# Side-chain changes in a minibinder against TsaE

This site on TsaE, a tRNA threonylcarbamoyladenosine biosynthesis protein from Pseudomonadota, posed a mixed chemical problem. A binder had to cover hydrophobic side chains while accommodating the acidic residues and exposed backbone around them. All structures and outcomes described here were predicted computationally, and none was checked by experiment.

Target sequence: MSESLTINTNNLSDFKHTVELIATACSASVRIIFLSGELGAGKTEFARSWLRQRGIQGQIKSPSFSMVESYLDHDGQAIHHMDLYRINAVSEIRCLGLEDYIDDQLIIEWANKGIAELITCDLSITITPRGSDGRTLHLESKNNAVIEEIRNTLHHRSA

Starting 92-residue minibinder: QDGLSGAQRRRLEEIRARPEQKMERAIGMIQWLRLAPAFAERGLELMSRDEFVARAVRFFNEGGTPAEFGREILSQPDYRPLLDELEPLIFP

Co-folded model of the target and the binder:
Amino acid sequence: MSESLTINTNNLSDFKHTVELIATACSASVRIIFLSGELGAGKTEFARSWLRQRGIQGQIKSPSFSMVESYLDHDGQAIHHMDLYRINAVSEIRCLGLEDYIDDQLIIEWANKGIAELITCDLSITITPRGSDGRTLHLESKNNAVIEEIRNTLHHRSA
Amino acid sequence: QDGLSGAQRRRLEEIRARPEQKMERAIGMIQWLRLAPAFAERGLELMSRDEFVARAVRFFNEGGTPAEFGREILSQPDYRPLLDELEPLIFP
């Protein structure tokens, strides 16, 4: 059974900081991350803030056209940012050669395109609008320790 | 990506190096998977997957987009009547 956590953010600055805290709370065991939400919900901004927390400097390009963009974190470990928006079926996902990416960190936008039939995520985030400028982040993981570490990290910041 | 050592940059280049243009080939394969069944349903045969993917990769290497490639294929004289009907299957 999955554990879950809901986090409310009030504006873009709050959102970015919250993502950095989530990323800080996540150990190397959180490799595969699914991002879901409507167009413009904040998936790409989530990925950018995560990559910044991991030490990526310089331009972070959206993988919407290229399908995948790859980086090295501050420890020299590979992170791949993938966007499945243009994918219509699981058979098409099979063309992407996931075996080249799944042993590294893999952040996947539009994961609701059927990739869950092929690989299991360590953390799933659904982003929805909240009020005029905010977002709600719904986090799920089959590993309760992941959710608890995130919860503890967020609670410590607020204290 | 800024801030990398020489060794890290070489490693990143290796990671990003896509033998035989892997993502371009993937997009070509996806486009073929969408169009080939639609052609077969209408009693037509689209070119082989290997030929189609090779053309796609060449087209992308020359600066073309996936959407332009799909329209180029459907604009061939033999396929022109299908263009409006199959437009939704073009990889954007």
């Amino acid at each position: 059974m999955s554990e879950s956590l809901t986090i409310n953010t009030n504006n873009l600055s709050d959102f970015k900081h919250t993502v950095e805290l989530i990323a800080t709370a996540c150990s190397a065991s959180v490799r595969i991350i699914f991002l879901s939400g409507e167009l413009g919900a904040g998936k790409t901004e989530f990925a950018r803030s995560w990559l910044r927390q991991r030490g990526i400097q310089g331009q972070i390009k959206s993988p919407s056209f290229s399908m995948v963009e790859s980086y090295l974190d501050h420890d020299g470990q590979a992170i791949h940012h993938m966007d499945l928006y243009r994918i219509n079926a699981v058979s098409e996902i099979r063309c992407l050669g996931l075996e080249d990416y799944i042993d590294d960190q893999l952040i996947i936008e539009w994961a609701n395109k059927g990739i869950a039939e092929l690989i299991t995520c360590d953390l799933s985030i659904t982003i929805t609008p909240r009020g005029s400028d905010g977002r709600t982040l719904h986090l799920e993981s089959k590993n309760n320790a992941v959710i608890e570490e995130i919860r503890n990290t967020l609670h410590h910041r607020s204290a | 990506q800024d801030g990398l050592s020489g060794a890290q940059r070489r490693r990143l280049e290796e990671i990003r190096a896509r033998p035989e243009q892997k993502m371009e080939r993937a997009i070509g394969m996806i486009q073929w998977l969408r169009l080939a069944p639609a052609f077969a349903e209408r009693g037509l045969e689209l070119m082989s997957r290997d030929e189609f993917v090779a053309r796609a990769v060449r087209f992308f290497n020359e600066g073309g987009t996936p959407a332009e490639f799909g329209r180029e294929i459907l604009s061939q004289p033999d396929y022109r009547p299908l263009l409006d009907e199959l437009e939704p299957l073009i990889f954007p």

Each mutant was made from, and compared with, the baseline, meaning the best design up to that point. Target residues are labelled as such, and all others belong to the binder.

## The helix 1 face and the C-terminal tail

A26→W, in helix 1, gave a poorer predicted binder. Alanine had rested against target C95 and L96. Tryptophan kept both, reached target M67 and I87, and hydrogen-bonded to the backbone of target E92. However, M23 lost target M67 and K22 lost its bond to the backbone of target G97, suggesting that the large ring displaced its neighbours.

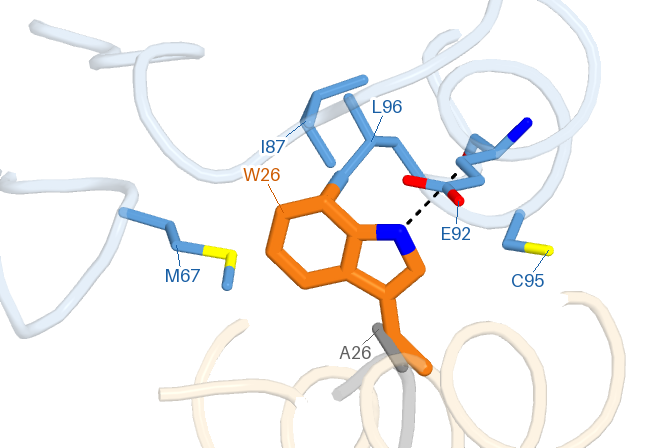
A26→W beside target M67, I87, E92, C95 and L96, with the old side chain gray, the new one orange and target residues blue. Dashes in these pictures mark polar contacts in a single prediction; a bond that most other predictions lack is treated as absent in the text.

Computed binding went down with F91→M, in the C-terminal tail. Methionine preserved the contact with target R86 and added target M67, while A26 lost target C95 and R11 lost target L72. A flat aromatic ring may have suited the arginine better than a flexible chain did.

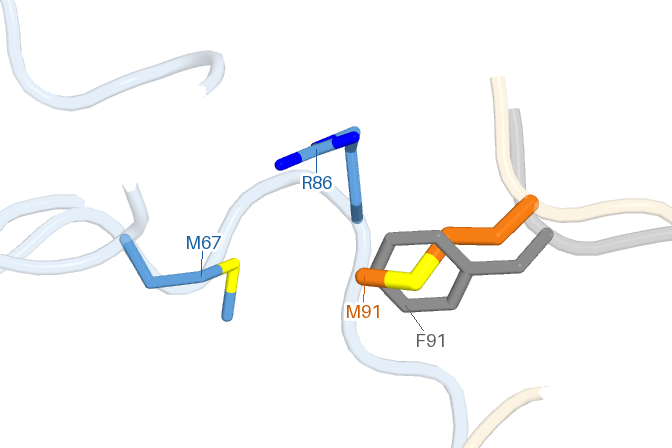
F91→M with target M67 and R86.

R34→K was strongly disfavored by the calculation. This helix 1 arginine had formed a salt bridge with target E92, bonded to the backbone of target R86 and lain against target N88. Lysine retained both polar links and hydrogen-bonded to target N88, so its contacts did not explain so large a loss. Arginine's broad guanidinium group may have bridged these partners with better geometry.

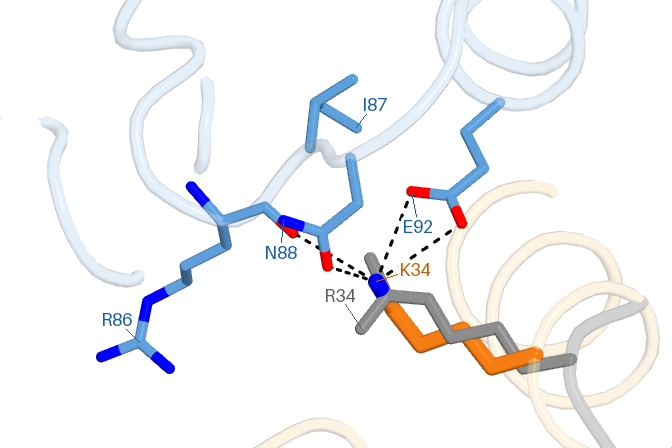
R34→K among target R86, I87, N88 and E92.

With R11→F, early in helix 1, the design was expected to be a weaker binder. Arginine had touched target L72 and bonded to the backbone of target G76, whereas phenylalanine, whose ring cannot donate such a bond, found no lasting partner. Q1 and D2 also lost hydrogen bonds, as though the N-terminal end had loosened.

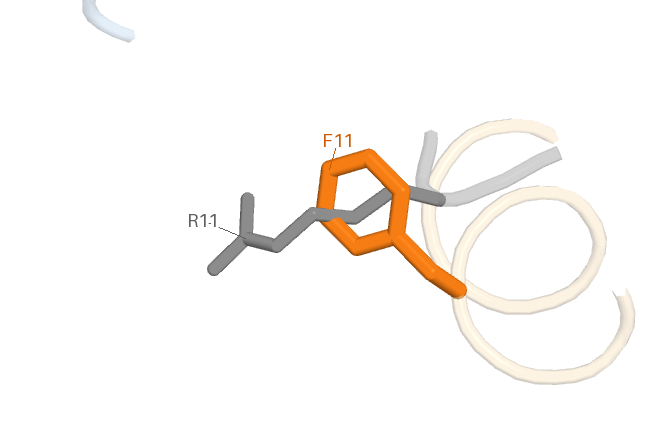
R11→F, with the old binder laid onto the new pose.

## Helix 2

R49→A was predicted to be beneficial, and this mutant became the baseline. Neither residue made a persistent contact with TsaE, and K22 lost its bond to the backbone of target G97, so the contacts offered no explanation. An indirect effect on the binder's fold or charge was possible.

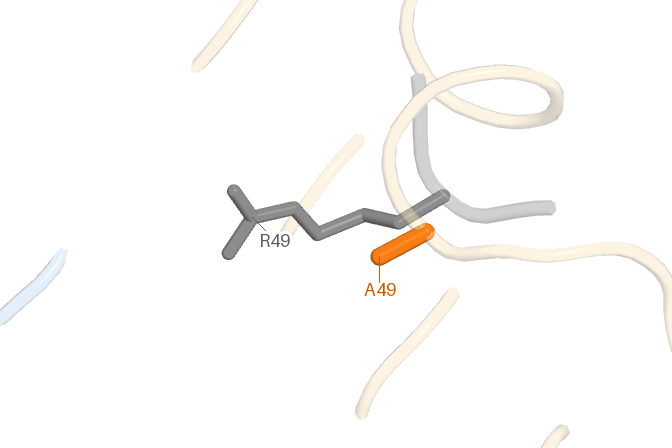
R49→A, with no target residue near enough to be drawn.

## The N-terminal loop and both ends of helix 1

Q1→W lowered computed binding. Glutamine had lain against target I56 and Y71 and hydrogen-bonded to the backbone of target L72. Tryptophan held none of these, and neighbouring D2 came away from target Q57 and G58. The glutamine probably helped to pin the loop down.

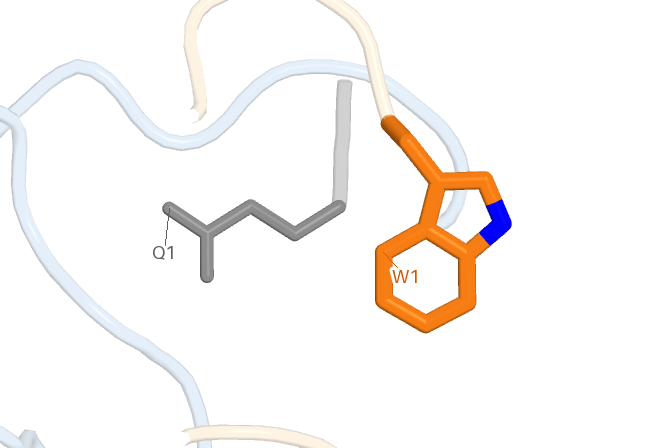
Q1→W, with the old binder superimposed on the new pose.

The calculation disfavored I15→W, in helix 1. Isoleucine had only grazed target S70, L72, A78 and H80, all in strands. Tryptophan settled against target H80, but Q1 lost its contacts, so filling this space apparently came at the expense of the N-terminal loop.

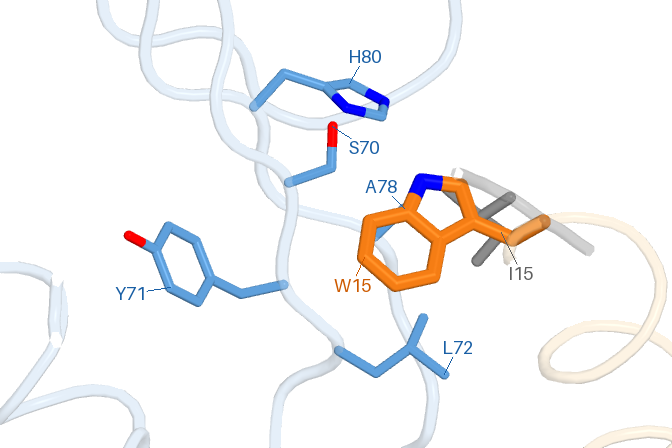
I15→W facing target S70, Y71, L72, A78 and H80.

R34→E made a far poorer predicted binder. The mutant could not be placed on TsaE with confidence, leaving no new contacts to interpret. Charge repulsion was a likely cause, since a carboxylate replaced the positive group that had paired with target E92 and bonded to the backbone of target R86.

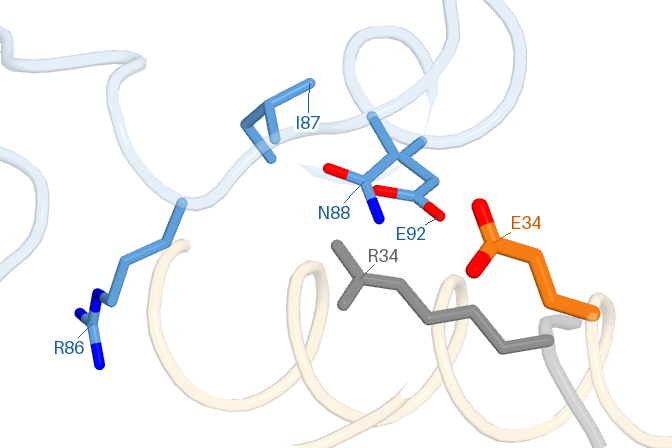
R34→E laid onto the earlier design's pose, near target R86, I87, N88 and E92.

D2→S, in the N-terminal loop, was predicted to be neutral and was not kept. Serine gave up aspartate's packing against target Q57 and G58 but preserved the main-chain hydrogen bond to target Q57. That bond needs no particular side chain, and the lost packing seemed to matter little.

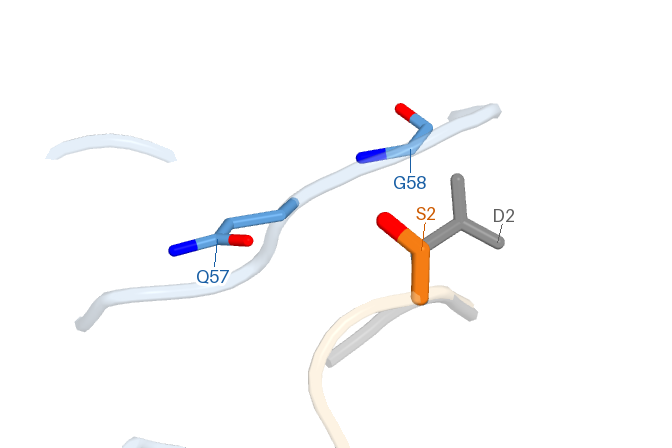
D2→S next to target Q57 and G58.

At the same position, D2→Y sent computed binding sharply down. Tyrosine maintained both the main-chain bond and the packing against target Q57 and G58, so the contacts left the drop unexplained. Given the tolerance for serine, bulk was a more plausible cause than loss of charge.

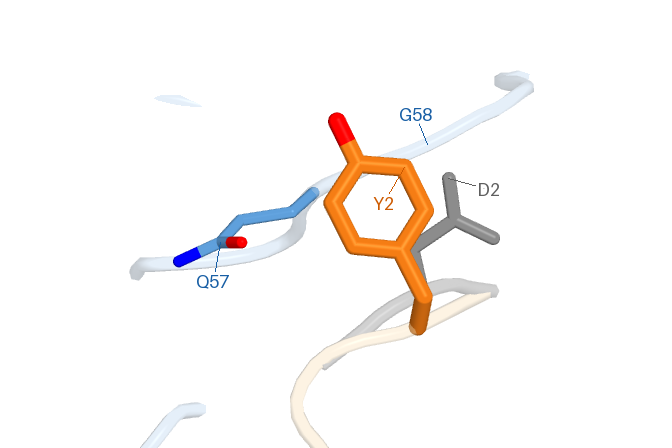
D2→Y next to target Q57 and G58.

## The middle of helix 1

Computed binding went up with P19→T, which joined A49 in the baseline. Proline had made no stable contact, whereas threonine nestled against target V68 and Y101 and hydrogen-bonded to that tyrosine. Its methyl and hydroxyl groups appeared to match this partly polar patch, and removing proline may also have relaxed the helix. Among other shifts, L4 gained target L72 and L12 gained target S70.

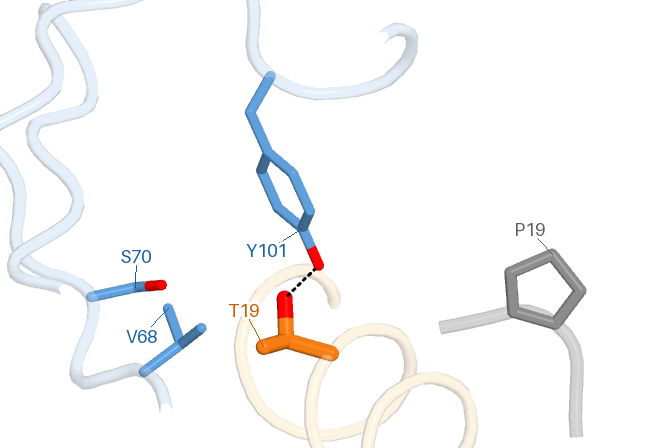
P19→T with target V68, S70 and Y101, the old binder laid onto the new pose.

M29→E left computed binding about the same, and the baseline retained methionine. Both side chains touched target C95, with no shifts elsewhere. The tolerance for a charge suggested a partly exposed position at the rim of the interface.

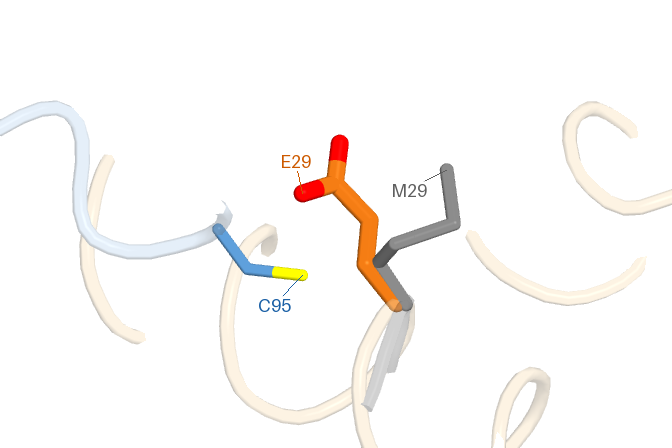
M29→E beside target C95.

A26→V was predicted to be strongly deleterious. Valine met target C95 and L96 as alanine had, but M23 lost target L96, L12 lost target S70, and K22 no longer packed against target D100. Together with the tryptophan result, this implied that the helix approached TsaE too closely here for a larger side chain.

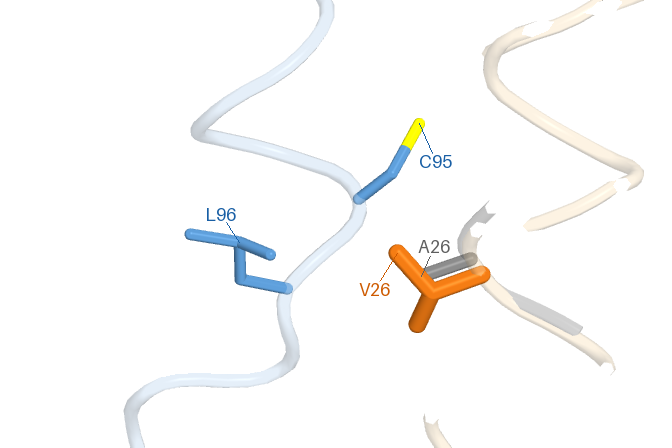
A26→V against target C95 and L96.

The T19→I mutant was expected to be a much weaker binder. Isoleucine still touched target V68 and Y101 and also reached target H80, but it had no hydroxyl to bond with the tyrosine. L4, L12 and F91 lost contacts too. Extra hydrophobic surface seemed a poor substitute for the hydrogen bond.

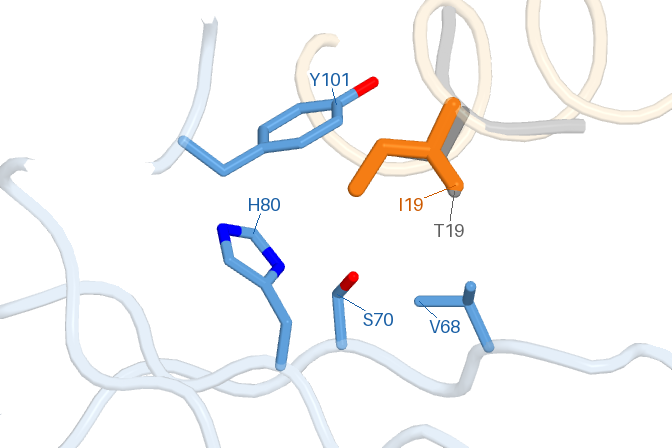
T19→I among target V68, S70, H80 and Y101.

T19→V was heavily disfavored by the calculation. Valine has nearly threonine's shape, with a methyl in place of the hydroxyl, and it stayed against target V68 and Y101 while losing the hydrogen bond. Although L12, M23 and F91 also lost contacts, this close comparison pointed to the hydroxyl as threonine's important feature.

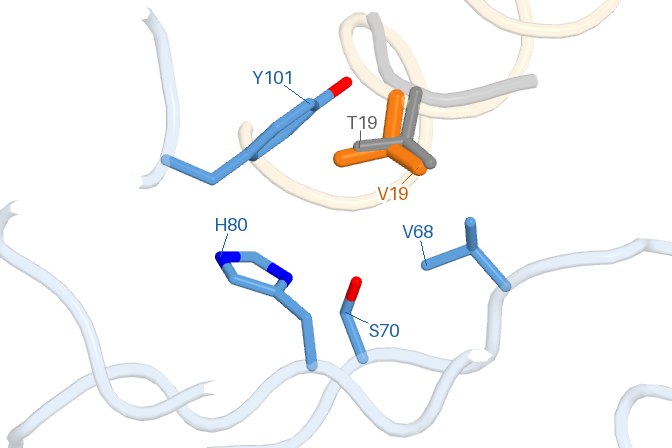
T19→V among target V68, S70, H80 and Y101.

## The whole interface

The best design carried R49→A and P19→T. It was a far better predicted binder than the start, and its interface was modelled with confidence.

Final sequence: QDGLSGAQRRRLEEIRARTEQKMERAIGMIQWLRLAPAFAERGLELMSADEFVARAVRFFNEGGTPAEFGREILSQPDYRPLLDELEPLIFP

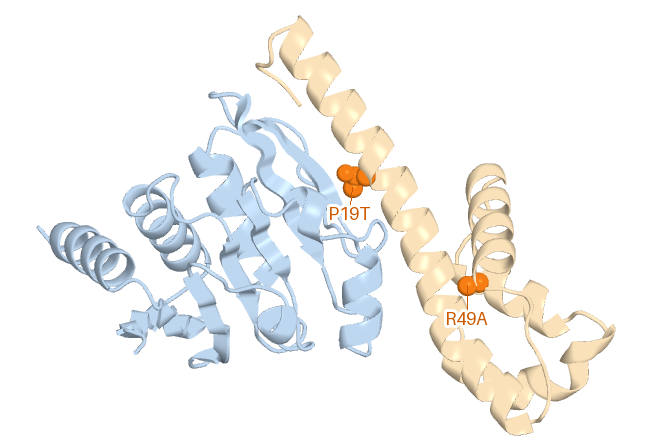
The final complex, with the target pale blue, the binder pale orange and the side chains that differ from the start as orange spheres.

The predictions favored a long helix with a hydrophobic face and well-placed polar groups. L12 and M23, neither of which was varied, covered target Y71 and L72 and target M67, V68 and L96, respectively. The clearest preferences were for threonine at 19 to bond with target Y101, a small alanine at 26 against target C95 and L96, and arginine at 34 to link target E92 with the backbone of target R86. At the edges, the calculation preferred Q1 and R11, which bonded to the target's backbone, and an aromatic F91 against target R86. Away from the interface, it favored alanine over arginine at 49.

Serine at 2 and glutamate at 29 were tolerated. The predictions argued against large aromatics at 1, 2, 11 and 15, added bulk at 26, purely hydrophobic side chains at 19, and either lysine or a negative charge at 34.